Biochemist: One aspartate on a helix of this bacterial YwqJ-like deaminase sits where two heavy-chain loops of an antibody Fv meet.

The target sequence is MSDTVPGTASSLLVQGTITSQTNLTGDGEPRLHPAVREFFDGLVPSLREPFLGYCAESALVSDRLYAVDARRADGGTTSLAEAPAHFAGAALVSRKVRPHGDPEHGAPAPLCRSCAALAEAFGITVLQDS

The starting Fv is VH: QVQLQESGPGLVKPSETLSLTCTVSGFSVSGGSWHWVRQAPGKGLEWLGVIYYDGNTYYNTPFTSRLTISVDTSKNQFSLKLSSVTAADTAVYYCARMRWLALAHWGQGTLVTVSS VL: EIVLTQSPDFQSVTPKEKVTITCRASQSVSNSLHWYQQKPDQSPKLLIKHAKTLQSGIPSRFSGSGSGTDFTLTINSLEAEDAATYYCQQDKSDPYTFGQGTKLEIK

Predicted complex (target, then binder):
Amino acid sequence: MSDTVPGTASSLLVQGTITSQTNLTGDGEPRLHPAVREFFDGLVPSLREPFLGYCAESALVSDRLYAVDARRADGGTTSLAEAPAHFAGAALVSRKVRPHGDPEHGAPAPLCRSCAALAEAFGITVLQDS
Amino acid sequence: QVQLQESGPGLVKPSETLSLTCTVSGFSVSGGSWHWVRQAPGKGLEWLGVIYYDGNTYYNTPFTSRLTISVDTSKNQFSLKLSSVTAADTAVYYCARMRWLALAHWGQGTLVTVSS
Amino acid sequence: EIVLTQSPDFQSVTPKEKVTITCRASQSVSNSLHWYQQKPDQSPKLLIKHAKTLQSGIPSRFSGSGSGTDFTLTINSLEAEDAATYYCQQDKSDPYTFGQGTKLEIK
């Protein structure tokens, strides 16, 4: 499952801000926002990837929601029902990361089934080409 | 703290509809997935069905024609209706919630007896 | 439908002994196999998820192993409070299914 170096780098554009992440390949645990966790806990089994929660895309969505929480005056946590509104007009692009010299480096990377479902549910546009 | 509590009639007559509600506190019912499980007296656990985040339902094969699971987001509840009950439907009914991809949160259960 | 078969159905055990309960799936469930403890008149309690992950608040004498089709729950030094019925459960695919249960009693 996460035994190889080849991976994915993704960028999320939301309201003029660009953030970037890579997939998690080490022993670290993903720090998923509660809303993302609840979304994944609600997926049908056929949409669950073995590495669910380790994708760059879910990390980006999670990071955006934590940033939203940090600005909340009430100190609360954004719910799954509230979460899609914070991605209005958002776009996401994912690229393959490969050792230097590999022609696949920088090629488009498709989202896994779980993260594709997440992007669809949150209204995030997935960009295939630059 | 997330809590699940089953409620509904403890006695239902044969051929009628068994109707139960699970009230969720400490968490919104509009996320995750919501399950019903039952246990006939002296028997094992039997999974009945689920409603997923996107509203899709899946009902265990013996129940596909009789079971309905639904969500009421305004009351933060999800419900079970089982039509055309018989004595074989006498059981303790549990509601349960998936957490970190396992059924970790359970209600305390409510006994429903089907009898004339 | 994935059938889970537990063994044994019933076991009478002496405190401090090691207990092993097995669960066999009719087809691969990868690591989507979970163990529950249920005491009389109580709800099932999740002990171990994804074959091996011990839940918070569960004593370290409980452990799980296996993947695919063959799984084991082990209690390394049985305590009196461990007398209960134990179930395995899979959620690899719909419908979710439970094993038939293993009842442990204390001698």

How do they fit together?

Structural biologist: That is target Asp41, which hydrogen-bonds with heavy Ser33 and the backbone of CDR-H3. CDR-H2 covers the neighbouring surface, while CDR-L3 reaches target Pro45 and Arg48. Numbering runs sequentially along each chain, without an antibody scheme. All structures and effects here are computed, not measured, and come from comparing scores of predicted interfaces.

Biochemist: What happens with heavy Gly32→Lys + heavy Tyr53→Leu?

Structural biologist: The glycine, in CDR-H1, forms a backbone-to-backbone hydrogen bond with target Glu38, and the tyrosine, in CDR-H2, rests against target Phe39, Gly42 and Leu80. The design is inferior to the start by the score, so both mutations are dropped. It has no reliable placement on the target. Crowding or lost aromatic packing could be responsible, but neither mutation can be singled out.

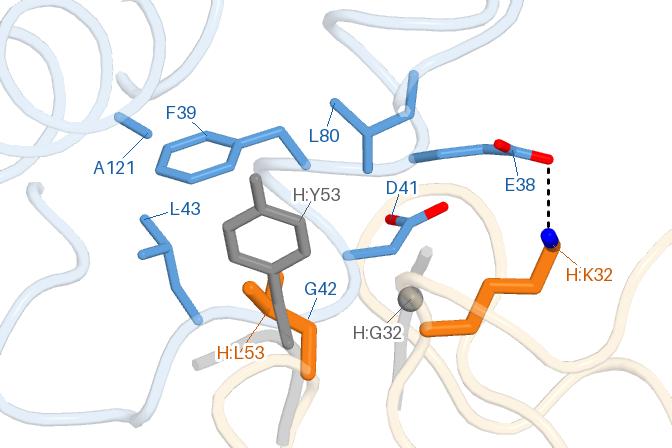
Heavy Gly32→Lys + heavy Tyr53→Leu near target Glu38, Phe39, Gly42 and Leu80, with old side chains gray, new ones orange and target residues blue. In every panel, a dashed line is a polar contact in that particular model; the description keeps to bonds found in a majority of the models.

Biochemist: And heavy Tyr53→Phe + heavy Arg99→Asp?

Structural biologist: The tyrosine covers that same patch, and the arginine, in CDR-H3, lies near another positive charge, target Arg37. The predicted effect is positive, making this the best design so far. Phenylalanine keeps the ring's contacts. Aspartate forms a salt bridge with target Arg37, although it also sits near the negative target Asp41, and heavy Trp100 gains packing against target Phe40, Leu52 and Gly53. Turning repulsion into attraction is a plausible reason, but the credit belongs to the pair.

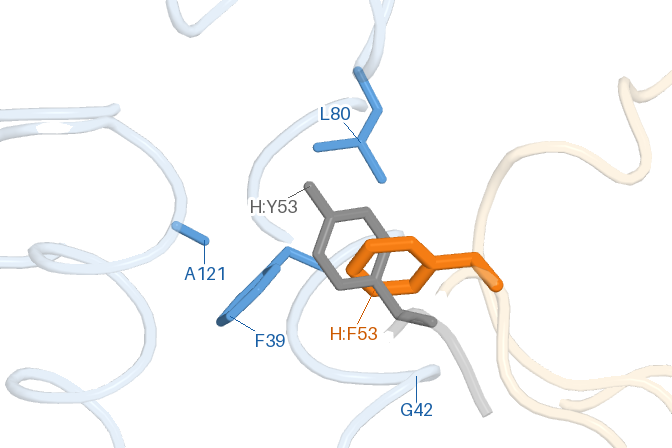
Heavy Tyr53→Phe beside target Phe39, Gly42 and Leu80.

Biochemist: With that pair retained, what does heavy Trp34→Ser do?

Structural biologist: This CDR-H1 tryptophan has no consistent contact with the target. The design is superior by the score, and the mutation is carried forward. Serine makes no consistent contact either, so the contacts do not explain the gain. Perhaps a smaller residue lets the loop settle differently.

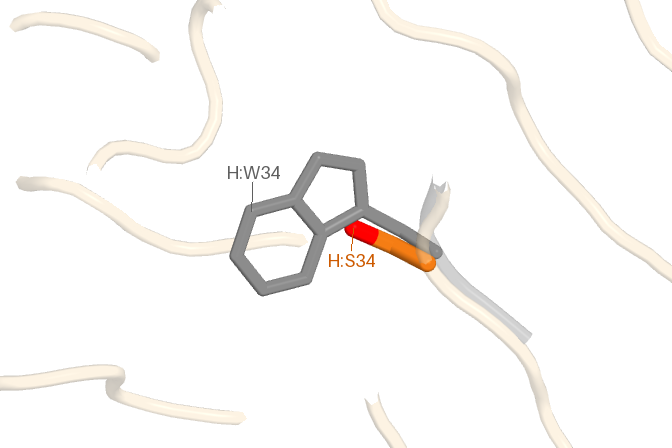
Heavy Trp34→Ser, with no target residue close enough to draw.

Biochemist: What about heavy Gly31→Asn, in the same loop?

Structural biologist: The glycine only grazes target Glu38 and Leu80. Here the predicted effect is negative, so glycine stays. Asparagine packs against both residues and hydrogen-bonds to the glutamate, and heavy Tyr52 picks up target Pro45. Those additions may fail to repay the cost of desolvating an amide or restricting a flexible backbone.

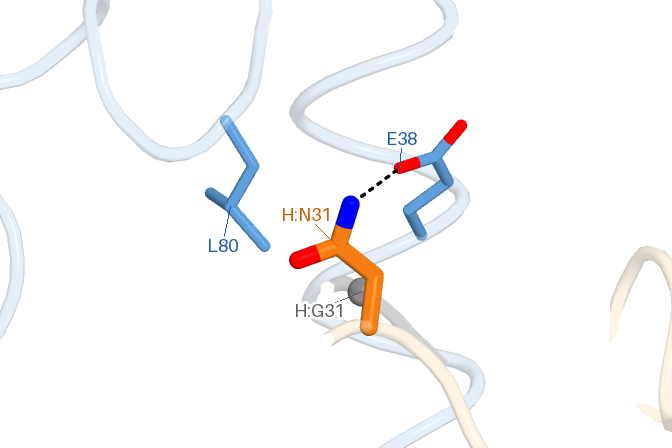
Heavy Gly31→Asn beside target Glu38 and Leu80.

Biochemist: How does heavy Met98→Ile fare?

Structural biologist: The methionine, in CDR-H3, lies against target Asp41. The score is essentially unchanged, and the mutation is not kept. Isoleucine makes the same contact, while heavy Ser33 loses its hydrogen bond to that aspartate's backbone. Either hydrophobic side chain seems able to fill the space.

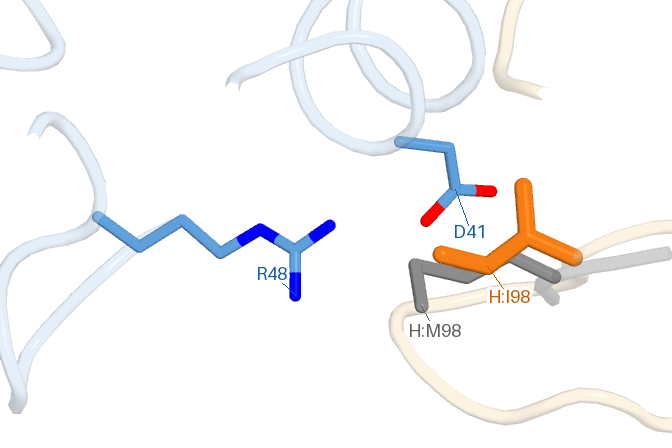
Heavy Met98→Ile near target Asp41 and Arg48.

Biochemist: And removing a charge with heavy Asp54→Asn?

Structural biologist: This CDR-H2 aspartate has no stable partner on the target. The predicted effect is neutral, so it remains. Asparagine finds no partner either, which suggests that the charge matters little here.

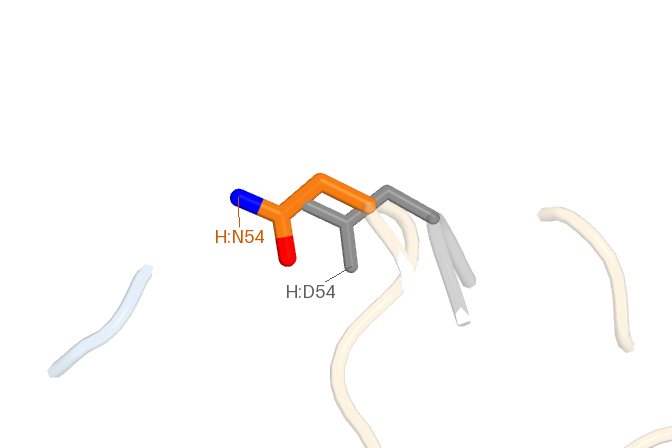
Heavy Asp54→Asn, with no target residue within drawing range.

Biochemist: What comes of heavy Tyr52→Trp?

Structural biologist: The tyrosine, also in CDR-H2, lies across target Gly42, Leu43 and Val44. By the score, this is inferior to the best design so far and is set aside. Tryptophan keeps those contacts and adds target Pro45. However, light Tyr96 loses its hydrogen bond to target Arg48, and heavy Asp99 comes near the like charge of target Glu29. The broad, rigid ring may shift the fit at the expense of other contacts.

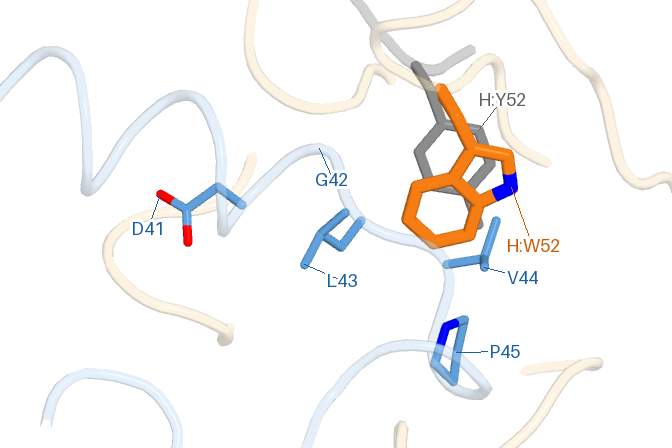
Heavy Tyr52→Trp beside target Gly42, Leu43, Val44 and Pro45.

Biochemist: What about heavy Ser33→Thr + light Lys49→Ser?

Structural biologist: Heavy Ser33, in CDR-H1, hydrogen-bonds to the backbone of target Asp41, and the framework lysine forms a salt bridge with target Glu29. The predicted effect is strongly negative, and neither mutation is retained. No dependable binding arrangement emerges. Threonine's extra methyl could crowd the helix, and serine cannot replace the lysine's charge, but their separate costs are unknown.

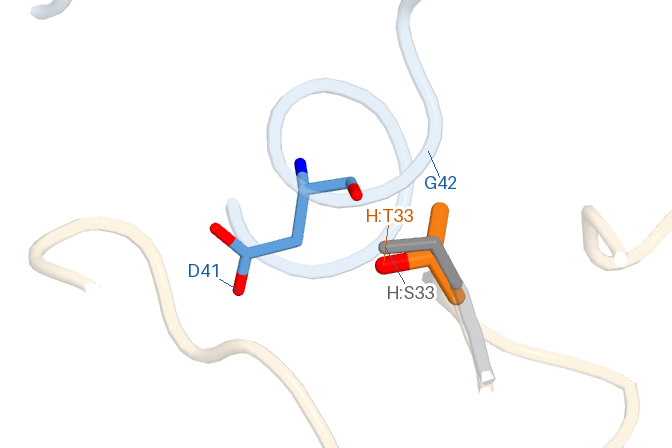
Heavy Ser33→Thr, laid onto the earlier design's pose, near target Asp41 and Gly42.

Biochemist: And heavy Gly32→Leu alone?

Structural biologist: This is the glycine whose backbone bonds to that of target Glu38. The design is far inferior by the score, so glycine is kept. Leucine packs against the glutamate, but the hydrogen bond disappears, while heavy Tyr52 gains contact with target Pro45. A bulky side chain probably keeps the two backbones apart, which would also fit the earlier design with lysine here.

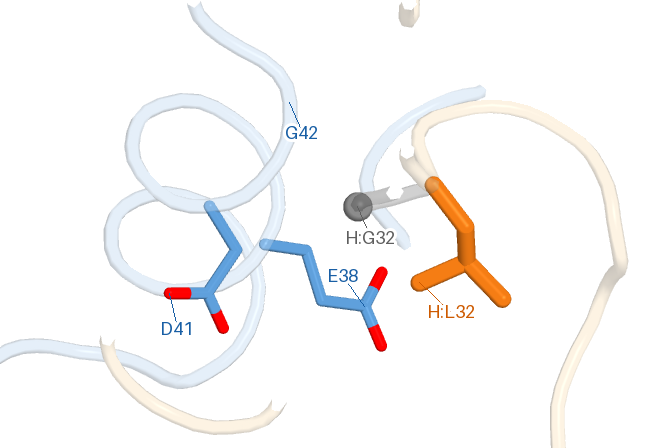
Heavy Gly32→Leu near target Glu38, Asp41 and Gly42.

Biochemist: What does heavy Tyr52→Arg do?

Structural biologist: Again, the tyrosine covers target Gly42, Leu43 and Val44. The predicted effect is positive, and this becomes the best design so far. Arginine packs against target Gly42 and Val44 without forming a salt bridge, and heavy Phe27 loses its packing against target Glu38. The contacts offer no clear explanation. A flexible, positive side chain might suit this acidic neighbourhood better than the rigid ring of tyrosine or tryptophan.

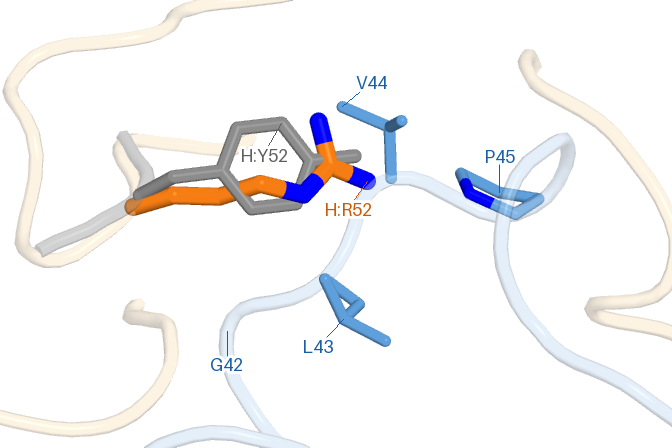
Heavy Tyr52→Arg beside target Gly42, Leu43, Val44 and Pro45.

Biochemist: Keeping that arginine, how does heavy Phe53→Tyr + light Tyr96→Trp compare?

Structural biologist: The phenylalanine sits against target Phe39, Gly42 and Leu80, and light Tyr96, in CDR-L3, hydrogen-bonds to target Arg48. The pair is inferior by the score and is discarded. The restored heavy Tyr53 covers the same patch, but tryptophan only brushes target Pro45 and Arg48. Light Asp91 gains a salt bridge with target Arg48, while heavy Asp99 loses its own with target Arg37. The lost polar contacts may explain the decline, though either mutation could contribute.

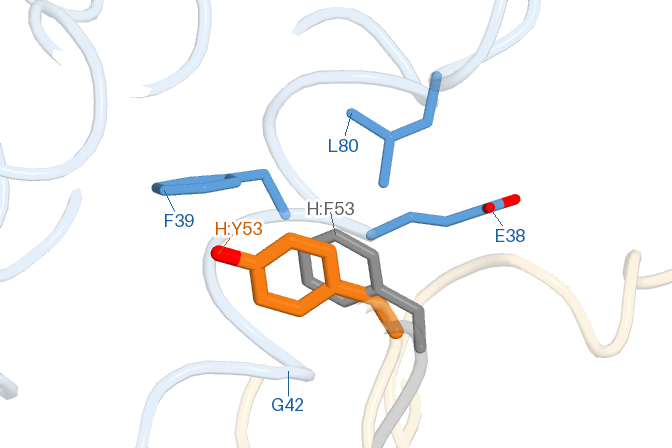
Heavy Phe53→Tyr beside target Glu38, Phe39, Gly42 and Leu80.

Biochemist: What happens with heavy Phe27→Trp?

Structural biologist: This CDR-H1 phenylalanine now makes only glancing contact with target Glu38. The design is about level by the score, so phenylalanine stays. Tryptophan both packs against the glutamate and hydrogen-bonds to it, but that bond may merely replace one with water.

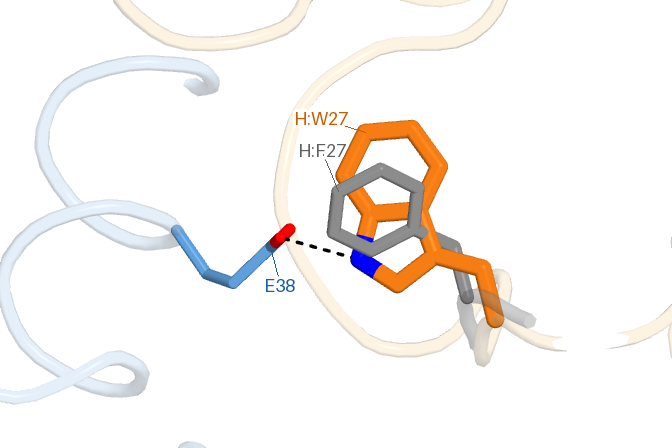
Heavy Phe27→Trp beside target Glu38.

Biochemist: And light Ser93→Asn?

Structural biologist: The serine, in CDR-L3, just reaches target Pro45. The predicted effect is neutral, and the mutation is left out. Asparagine is equally peripheral, which probably explains it. Across the interface, target Glu38 gains a hydrogen bond from the heavy Gly32 backbone and a salt bridge with heavy Arg97, with no net benefit.

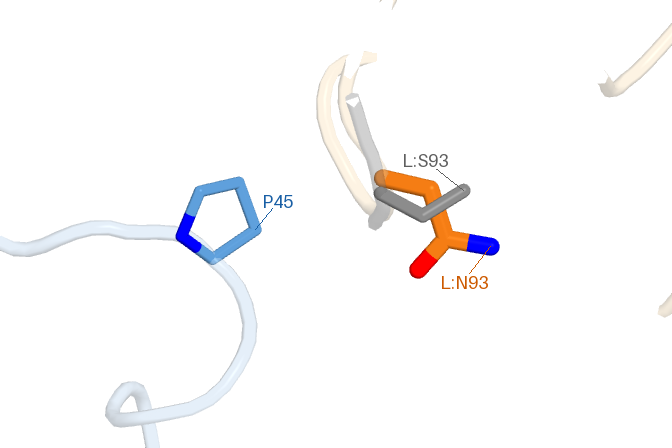
Light Ser93→Asn near target Pro45.

Biochemist: What about its neighbour, light Lys92→Trp?

Structural biologist: The lysine also skims target Pro45. The score hardly moves, so lysine remains. Despite its size, tryptophan makes no more contact, suggesting that this side chain points mostly away from the target.

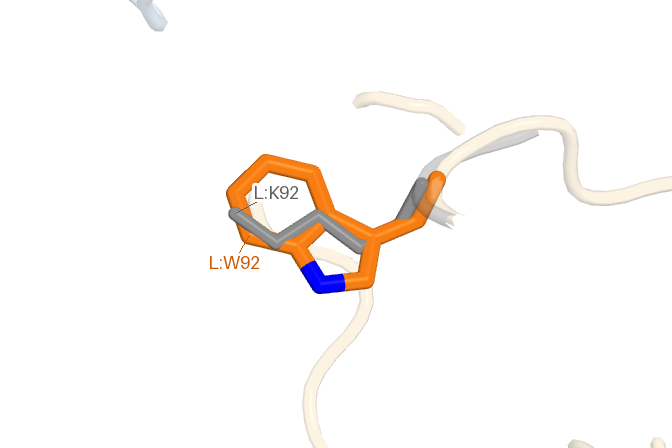
Light Lys92→Trp, with no target residue near enough to show.

Biochemist: How does heavy Trp100→Gly fare?

Structural biologist: This CDR-H3 tryptophan nestles among target Glu29, Pro30, Leu32, Arg37, Phe40, Leu52 and Gly53, and its backbone hydrogen-bonds to target Asp41. The predicted effect is negative, so tryptophan is retained. Glycine preserves the backbone bond but loses all that packing. Heavy Gly32 and heavy Arg97 gain polar contacts with target Glu38, which apparently cannot make up for the missing ring.

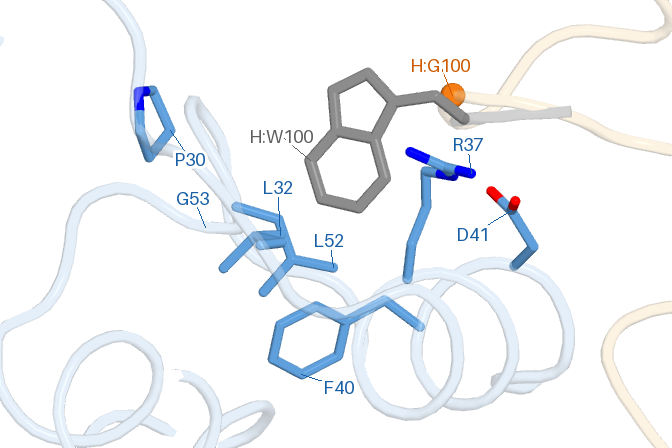
Heavy Trp100→Gly among target Pro30, Leu32, Arg37, Phe40, Asp41, Leu52 and Gly53.

Biochemist: Which design is best overall?

Structural biologist: The one carrying heavy Trp34→Ser + heavy Tyr52→Arg + heavy Tyr53→Phe + heavy Arg99→Asp, with the light chain unchanged. It is far superior to the start by the score, and its interface is predicted with confidence.

Its sequence is VH: QVQLQESGPGLVKPSETLSLTCTVSGFSVSGGSSHWVRQAPGKGLEWLGVIRFDGNTYYNTPFTSRLTISVDTSKNQFSLKLSSVTAADTAVYYCARMDWLALAHWGQGTLVTVSS VL: EIVLTQSPDFQSVTPKEKVTITCRASQSVSNSLHWYQQKPDQSPKLLIKHAKTLQSGIPSRFSGSGSGTDFTLTINSLEAEDAATYYCQQDKSDPYTFGQGTKLEIK

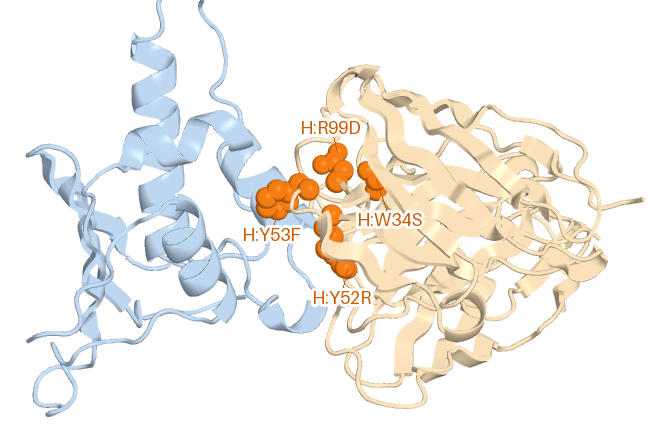
The whole final complex, with the target pale blue, the binder pale orange and side chains that differ from the start as orange spheres.

Biochemist: So what does this target want from a binder?

Structural biologist: The predictions favor a close approach to the helix, with heavy Gly32 bonding to target Glu38, and heavy Ser33 and the CDR-H3 backbone holding target Asp41. They favor a large aromatic residue at heavy 100, arginine at heavy 52 and, for unclear reasons, a small serine at heavy 34.

Phenylalanine at heavy 53, over target Phe39 and Leu80, and aspartate at heavy 99, opposite target Arg37, are supported as a pair. The best design also keeps light Lys49 against target Glu29 and light Tyr96 against target Arg48, though neither is changed in isolation.

The predictions argue against replacing the glycines at heavy 31 and 32, placing tryptophan at heavy 52, or stripping the ring from heavy 100. Extra contacts at the rim bring no predicted gain in binding by themselves, so each needs weighing against what it disturbs elsewhere.